# Mutating an antibody Fv against flagellar protein FlhE

This site on FlhE, a flagellar protein from Gammaproteobacteria, posed a problem of mixed chemistry. Its strands and loops set arginines and small polar groups among aromatic, aliphatic and proline side chains, so a binder had to cover greasy surface while accommodating charge. All structures and outcomes here were computational predictions, and none was confirmed by experiment.

Target sequence: MLRRLLALALLGSLLGAAGGAPAQGAPGSWQGRAPALLVARSDQRVCSEPLPPPPLASGQRLASLAWQFSVPAGAPLRAWLCHPQQCLALPASRGRSRALGGLDAGQPLQLCFLLDAGGRPQRVADLQVLVEYR

Starting Fv: VH: QVQLKESGPGLVAPSQSLSITCTVSGFSLTKANVHWVRQPPGKGLEWLGVIHKHGDTAYNSALMSRVSISKDNSKSQVFLKMKSLQTDDTAMYYCARQNDNIFNPEEDTMYWGQGTSVTVSS VL: QAVVTQESALTTSPGETVTLTCRSSTGAITEEHFVNWVQEKPDHLFTGLIGGTDNRFPGVPARFSGSLIGDKAALTITGAQTEDEAIYFCALWTIKDYVFGGGTKLTVL

Predicted complex (target, then binder):
């Protein structure tokens, strides 16, 4: 869904050929990492430390997310990538999504996990999120 | 020019252990993930595991009791160890680099080594 | 644990369009699964074709395209060529594993 970002850049009347456009839709990205996390609860999500956005992301629109984390083999767990306004359910330990497009890219994000009932505690490591914004 | 080259024993007796070394060039092991994959004769691909750029590992759930992956960043080497080999472990064994920057799809392909043949036979 | 299923074999002719599919036992494949497509040619020559569902890697001919069709990932070859005769694997991440499909042998007659 990069069309939303391209459409915003193309639809901006401020992209007129004769003048300098405002810094609308300037592409950017930021990367967050969090310490390893012991996921030992099946009744409540366990979330990483908040991943802090850089100041330049404030007020920009989220275009896409990418994530990665490592889980040793064991009982399945469920995972989410959470913006303060909305969480995205993650089907995989590495992936990307445009599903949170349009939200404020300057908000902290968290990776959150929940053990399946009866599961053994899991140590989740290599917690990484990449954010692309406009 | 990213390159990966596997070096292994060729022939292993049943119940013994396998050690394969993947030597890499054209990239740093601190900036990429390396996967191990095998292909038994006439069959499809089986993922064995990955060592991430930061050193964390994950393994195929069906094989995790027998598989260990480690690396030496300064020597540009990744190591696969498997124990308790059986004849159905006969396969081509590959290491493959995964680019860790998925915002640049042109850089997000896996680069495969040439593979090394391992035969488990008495 | 996920089982990824592909057609075992397909036959096409030069110039025709053929679509290979990839299905997961755990449910619908979505863009979040980050599906990759890999080509195997003789002498174990593996070449990445598509990453992240639909992103064609550099140097891959434009006749190859990736998509989602219903619950499946798909690789479409538009105007198949004789050199496209190969085995094609899809692969996807799950929470714990990276899982390959069984592979599709494509014959171009």
């Amino acid at each position: 869904m990069l069309r939303r970002l391209l459409a915003l850049a193309l639809l901006g009347s401020l992209l007129g050929a004769a003048g300098g456009a405002p810094a609308q839709g300037a592409p950017g990205s930021w990367q967050g990492r969090a310490p390893a996390l012991l996921v030992a609860r099946s009744d409540q999500r366990v979330c990483s430390e908040p991943l802090p956005p850089p100041p330049l992301a404030s007020g920009q629109r989220l275009a896409s997310l990418a994530w990665q984390f490592s889980v040793p083999a064991g009982a399945p767990l469920r995972a989410w990538l959470c913006h303060p306004q909305q969480c995205l359910a993650l089907p995989a330990s590495r992936g990307r999504s445009r599903a949170l497009g349009g939200l404020d890219a300057g908000q902290p994000l968290q990776l959150c996990f929940l053990l399946d009932a009866g599961g053994r505690p899991q140590r989740v490591a290599d917690l990484q999120v990449l954010v692309e914004y406009r | 020019q990213v390159q990966l080259k596997e070096s292994g024993p060729g022939l292993v007796a049943p119940s013994q252990s396998l050690s394969i070394t993947c030597t890499v060039s054209g990239f740093s092991l601190t900036k990429a993930n390396v996967h191990w994959v095998r292909q038994p004769p006439g069959k499809g691909l089986e993922w064995l595991g990955v060592i991430h750029k930061h050193g964390d590992t994950a393994y195929n759930s069906a094989l995790m009791s027998r598989v260990s992956i480690s690396k030496d960043n300064s020597k540009s080497q990744v190591f696969l160890k498997m124990k308790s080999l059986q004849t159905d472990d006969t396969a081509m064994y590959y290491c493959a680099r995964q680019n860790d920057n998925i915002f640049n799809p042109e850089e997000d392909t896996m680069y495969w080594g040439q593979g090394t043949s391992v035969t488990v036979s008495s | 644990q996920a089982v990824v299923t592909q057609e075992s074999a397909l036959t096409t002719s030069p110039g025709e369009t053929v679509t290979l599919t990839c299905r997961s036992s755990t449910g619908a494949i979505t863009e979040e699964h980050f599906v990759n497509w890999v080509q195997e040619k003789p002498d174990h020559l593996f070449t990445g074709l598509i990453g992240g569902t639909d992103n064609r890697f550099p140097g891959v001919p434009a006749r190859f395209s990736g998509s989602l069709i219903g619950d499946k990932a798909a690789l479409t070859i538009t105007g198949a060529q004789t050199e496209d005769e190969a085995i094609y694997f899809c692969a996807l991440w799950t929470i714990k594993d990276y899982v390959f499909g069984g592979g599709t042998k494509l014959t171009v007659l």

Numbering ran sequentially along each chain, following no antibody scheme. Binder residues are marked heavy or light, and all others belong to the target. Each variant was built on and compared with the template, the best design so far.

## Heavy Asp108Tyr, light Glu32Leu and light Ile95Thr

Heavy Asp108 formed a salt bridge with Arg94. Light Glu32 lay against Trp67 and Pro91 and hydrogen-bonded to Ser97, while light Ile95 touched Phe69, Leu77, Pro91 and Ala92. Predicted binding after these mutations was far weaker, with no reliable placement of the Fv. Losing charge, hydrogen bonding and hydrophobic bulk together left no single culprit.

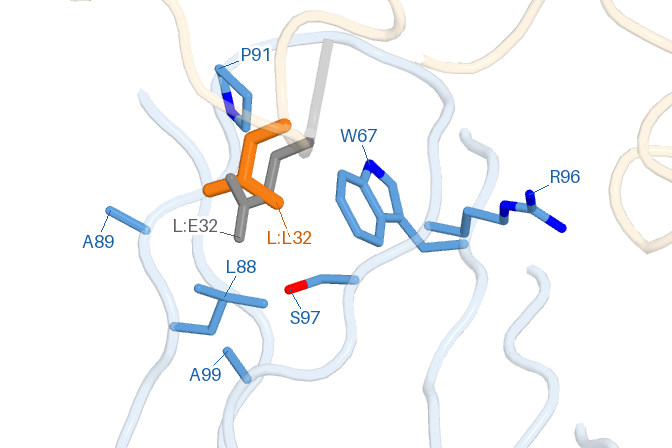
Light Glu32Leu near the target's Trp67, Pro91 and Ser97, with the old side chain gray, the new one orange and target residues blue. In every panel, a dashed line is a polar contact in that particular model; only those that persist from model to model count as bonds in the text.

## Heavy Ile102Gly, heavy Phe103Gly and light Ile95Asp

Heavy Ile102 rested on Ala66, heavy Phe103 on Leu130, and light Ile95 in the patch around Phe69. Engineered into the template, the mutations greatly loosened modelled binding. No credible complex emerged, plausibly because the glycines removed packing while aspartate brought charge into nonpolar surroundings.

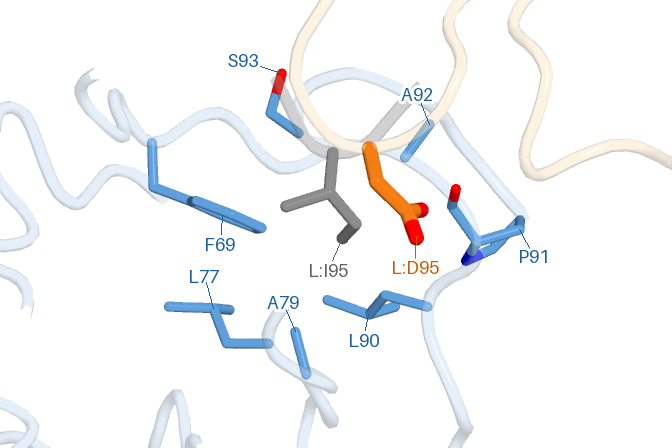
Light Ile95Asp laid onto the earlier pose, near Phe69, Leu77 and Pro91.

## Light Phe34Leu

Light Phe34 lay across Arg94, Gly95 and Arg96. The variant's predicted grip was tighter than before, and it became the template. Leucine touched the same residues, so the contacts did not explain the gain, though an aromatic ring seemed dispensable here.

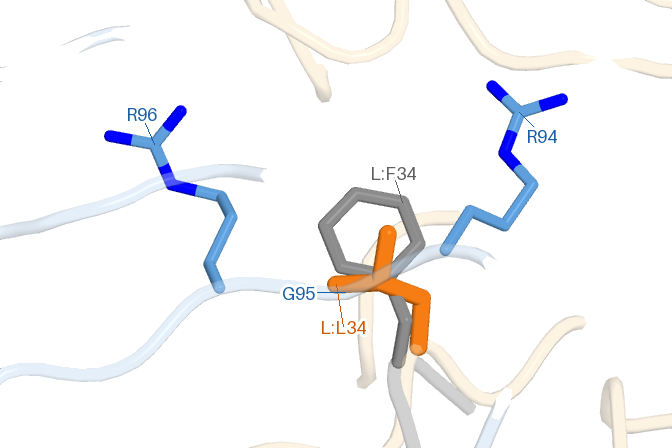
Light Phe34Leu beside Arg94, Gly95 and Arg96.

## Light Leu34Gly and light Thr94Asn

Light Leu34 covered Arg94 through Arg96, and light Thr94 hydrogen-bonded through its backbone to Ser93. Computed binding after the pair was weaker. Glycine made no lasting contact, and asparagine only grazed Pro91. New contacts elsewhere apparently failed to replace the lost packing and bonds.

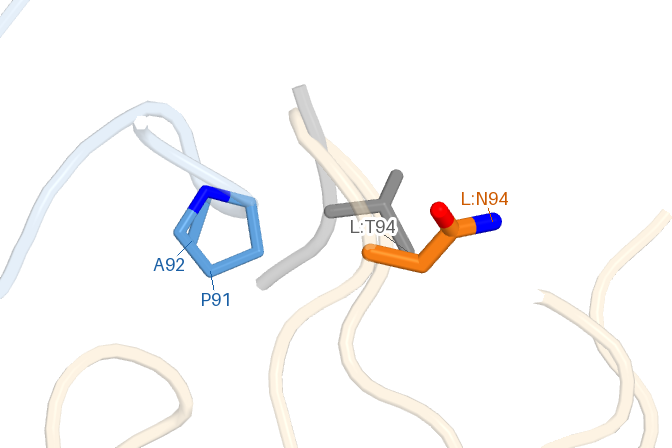
Light Thr94Asn near Pro91 and Ala92.

## Heavy Glu106Asp, light Glu32Arg and light Leu34Glu

Heavy Glu106 had no regular partner, light Glu32 bonded to Ser97, and light Leu34 packed along the Arg94 strand. The mutations were predicted to loosen binding severely, and the Fv found no dependable position. Reversing a charge near target arginines and replacing a hydrophobic contact with a carboxylate were both plausible causes.

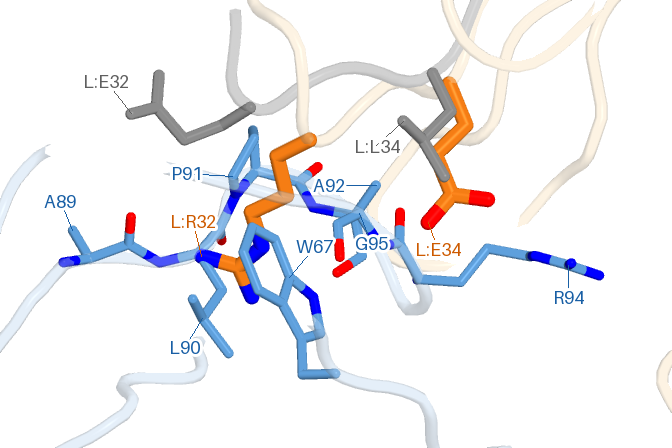
Light Glu32Arg and Leu34Glu laid onto the earlier pose, near Trp67, Pro91 and Arg94.

## Heavy His52Trp

Heavy His52 sat against Ser70. The variant's modelled grip was looser than before. Tryptophan still touched Ser70 and heavy Tyr59 reached Ala73, but light Lys96 left Gly74. The larger ring may have disturbed the fit without finding more surface of its own.

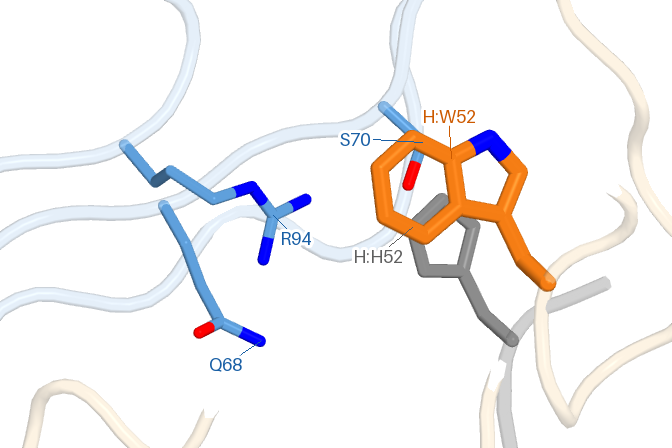
Heavy His52Trp near Gln68, Ser70 and Arg94.

## Heavy Ala58Asn, light Leu34Phe and light Trp93Leu

Heavy Ala58 only brushed Val71 and Pro72, while light Leu34 and light Trp93 both contacted Arg94. Predicted binding after these mutations was stronger, and all were carried forward, undoing the earlier leucine substitution.

The Fv shifted. Heavy Asn58 packed on Pro72 and hydrogen-bonded to the backbone of Val71 and Ala73. Light Leu93 touched Ala92 and Arg94, and light Phe34 kept only Arg94. Heavy Asp100 gained a backbone bond to Gln68, and heavy Ile102 reached Gln128 and Val129. An amide likely suited the loop's exposed backbone, but no mutation could be credited alone.

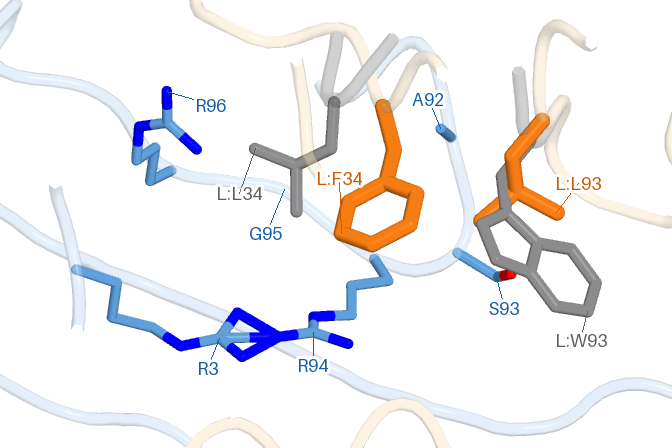
Light Trp93Leu and Leu34Phe near Ala92, Arg94 and Arg96.

## Heavy Asp100Asn, heavy Asp108Asn and light Leu93Gly

Both heavy aspartates formed salt bridges with Arg94, and light Leu93 packed against Ala92 and Arg94. Introduced into the template, the mutations sharply loosened computed binding. In an altered pose, heavy Asn100 merely rested on Gln68 and Arg94, and the other new residues scarcely reached the target. Stripping charge and packing from around Arg94 at once was probably too costly.

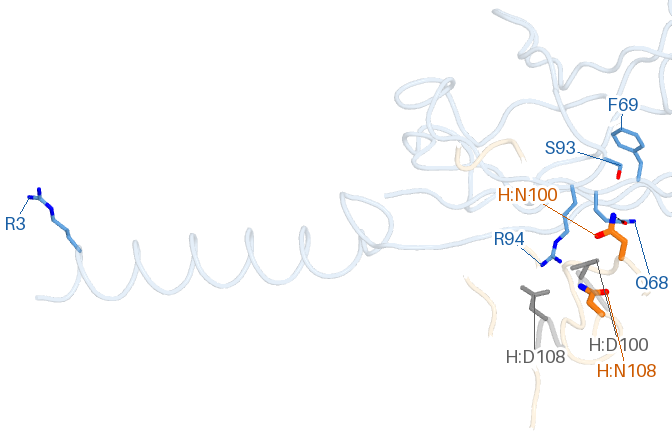
Heavy Asp100Asn and Asp108Asn near Gln68 and Arg94.

## Light Ile29Leu and light Asp97His

Neither original residue touched the target consistently. The variant's predicted grip was tighter, and it became the template. The replacements also stayed out of contact, but heavy Lys53 gained a salt bridge with Asp126. Any benefit was presumably indirect, perhaps through loop shape.

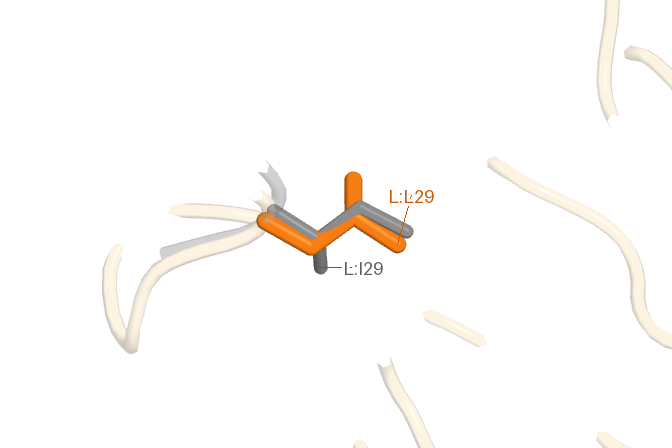
Light Ile29Leu, with no target residue close enough to draw.

## Heavy Asp100Ser, heavy Ile102Ser and heavy Pro105Glu

Heavy Asp100 held Gln68 and Arg94. Heavy Ile102 spanned Ala66 through Gln68, Arg94, Gln128 and Val129, whereas heavy Pro105 had no steady partner. Modelled binding after the mutations was weaker. The Fv moved, heavy Ser100 disengaged, heavy Ser102 skimmed Gln68 and Gln128, and heavy Glu105 grazed Arg3. Lost isoleucine packing was a reasonable suspect, though removing proline could also have relaxed the loop.

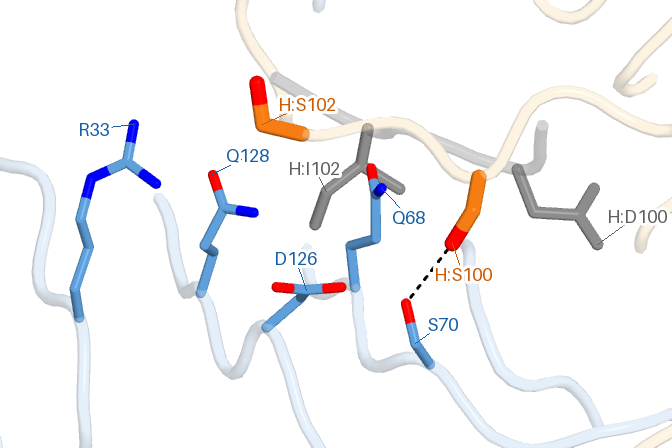
Heavy Ile102Ser and Asp100Ser near Gln68 and Gln128, with the old binder laid onto the new pose.

## Heavy Asp56His

Heavy Asp56 formed a salt bridge with Arg123. This mutation greatly loosened predicted binding. Histidine hardly touched Ala125, and the bridge from heavy Lys53 to Asp126 also vanished. The carboxylate had probably helped align the loop with these neighboring, opposite charges.

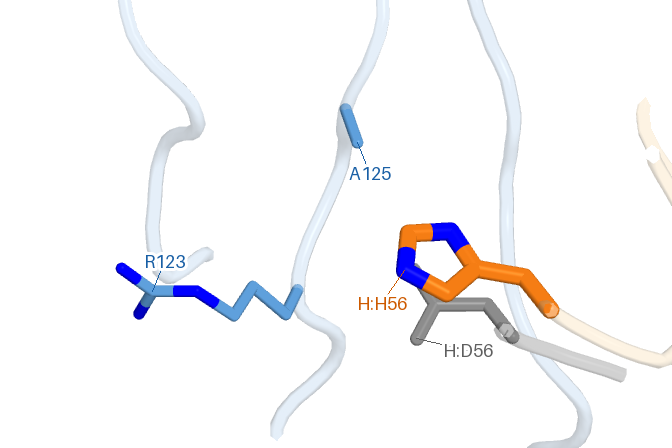
Heavy Asp56His near Arg123 and Ala125.

## Light Ile95Trp

Light Ile95 nestled against Phe69, Pro91 and Ala92. The variant's computed grip was looser than before. Tryptophan additionally reached Val71, Leu77 and Ser93 and bonded to the Ala75 backbone, but the heavy chain lost its salt bridges to Arg123 and Asp126 and a backbone bond to Ala73. Local bulk seemed to cost contacts elsewhere.

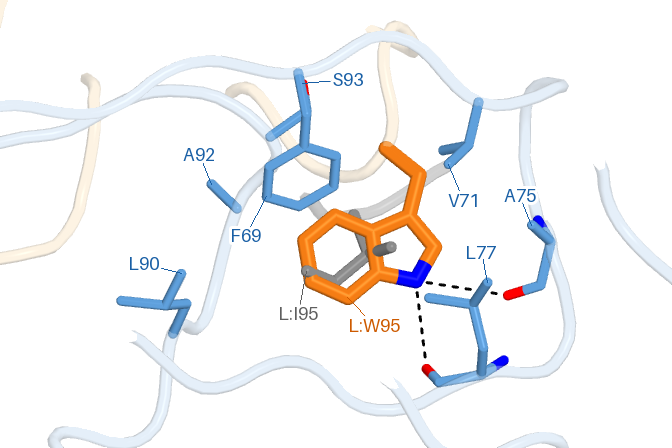
Light Ile95Trp among Phe69, Val71, Ala75 and Leu77.

## Light Glu32Trp

Light Glu32 packed against Trp67 and Pro91 while hydrogen-bonding to Ser97. Predicted binding after the mutation was far weaker, and no trustworthy pose remained. Made alone, this change suggested that the site favored glutamate's shape and hydrogen-bond acceptors, consistent with the earlier leucine and arginine variants.

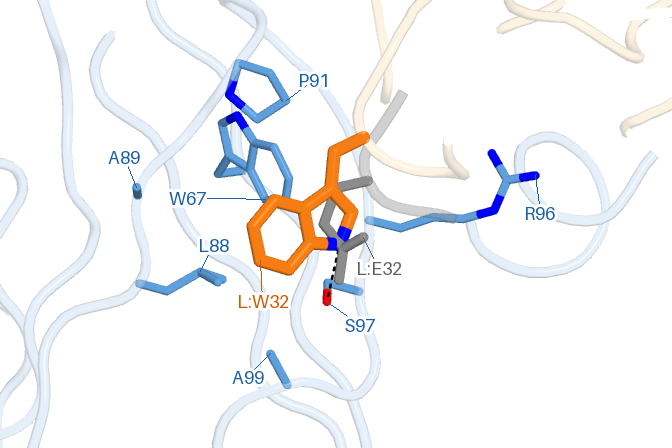
Light Glu32Trp near Trp67, Pro91 and Ser97.

## Heavy Asp100Thr and heavy Asn101Phe

Heavy Asp100 engaged Gln68 and Arg94, which heavy Asn101 only brushed. Built into the template, the pair drastically loosened modelled binding. In a shifted pose, phenylalanine packed on Gln68, threonine barely reached it, and heavy Ile102 left Ala66, Trp67 and Val129. Either branching or bulk might have distorted the loop.

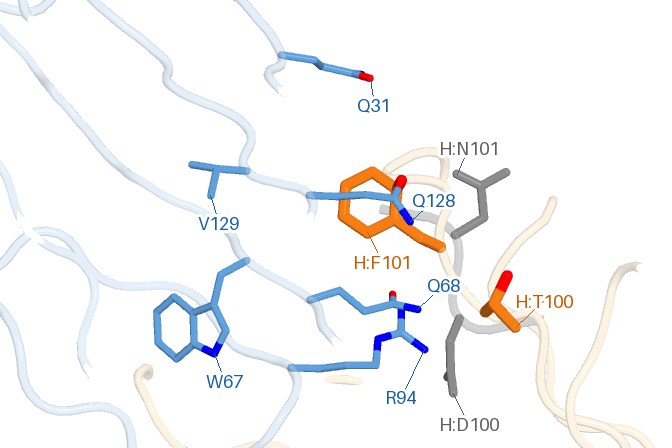
Heavy Asn101Phe and Asp100Thr near Trp67, Gln68 and Arg94.

## Heavy Asp100Ser

Heavy Asp100 supplied a backbone bond to Gln68 and a salt bridge with Arg94. The variant's predicted grip was tighter than before, and it became the template. Serine kept the backbone bond and hydrogen-bonded to Arg94. The Fv resettled, bringing heavy Trp47 onto Ala73 and heavy Val50 onto Pro72 and Ala73, although heavy Ile102 left Ala66 and Trp67. Negative charge thus seemed unnecessary here, and the earlier serine variant's loss probably arose from its companion mutations.

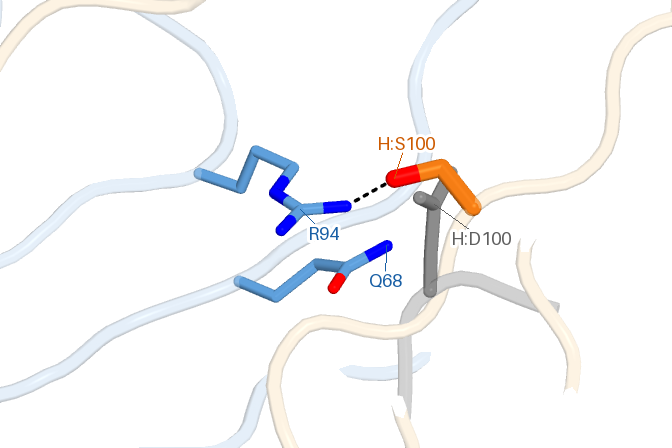
Heavy Asp100Ser beside Gln68 and Arg94.

## Light Ile95Leu

Light Ile95 packed against Phe69, Leu77, Pro91 and Ala92, with backbone bonds to Gly74, Ala75 and Pro91. Computed binding after the mutation was weaker. Leucine reached Arg78 and Ala79 but lost those bonds, and the displaced Fv gave up the packing by heavy Trp47 and heavy Val50. Side-chain shape apparently mattered as well as hydrophobicity.

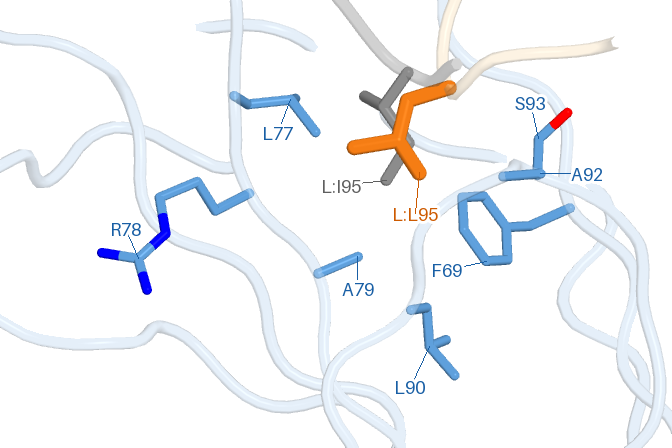
Light Ile95Leu near Phe69, Leu77, Arg78 and Ala79.

## The final design and what FlhE favored

The best design carried heavy Ala58Asn and Asp100Ser with light Ile29Leu, Trp93Leu and Asp97His. Its interface was confidently modelled, and its predicted binding was far stronger than at the start.

Final Fv: VH: QVQLKESGPGLVAPSQSLSITCTVSGFSLTKANVHWVRQPPGKGLEWLGVIHKHGDTNYNSALMSRVSISKDNSKSQVFLKMKSLQTDDTAMYYCARQNSNIFNPEEDTMYWGQGTSVTVSS VL: QAVVTQESALTTSPGETVTLTCRSSTGALTEEHFVNWVQEKPDHLFTGLIGGTDNRFPGVPARFSGSLIGDKAALTITGAQTEDEAIYFCALLTIKHYVFGGGTKLTVL

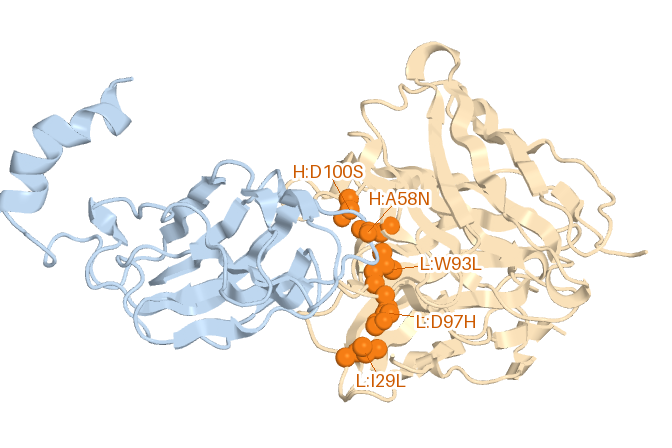
The final complex, with the target pale blue, the binder pale orange and side chains differing from the start as orange spheres.

The predictions favored isoleucine at light 95 for the Phe69 patch and glutamate at light 32 beside Ser97. Arg94 was well served by heavy Asp108, a small hydroxyl at heavy 100, and leucine or phenylalanine at light 34. Hydrophobic heavy Ile102 and Phe103 covered the strands around Gln68, and heavy Asn58 bonded to the Pro72 backbone, Arg120 and Gln122, though none of these was varied alone. Heavy Lys53 paired with Asp126, and aspartate was preferred over histidine at heavy 56, even though its Arg123 bridge was absent from the final model.

The predictions disfavored tryptophan at heavy 52, light 32 and light 95, as well as combinations that cut packing residues down to glycine or removed both acids around Arg94.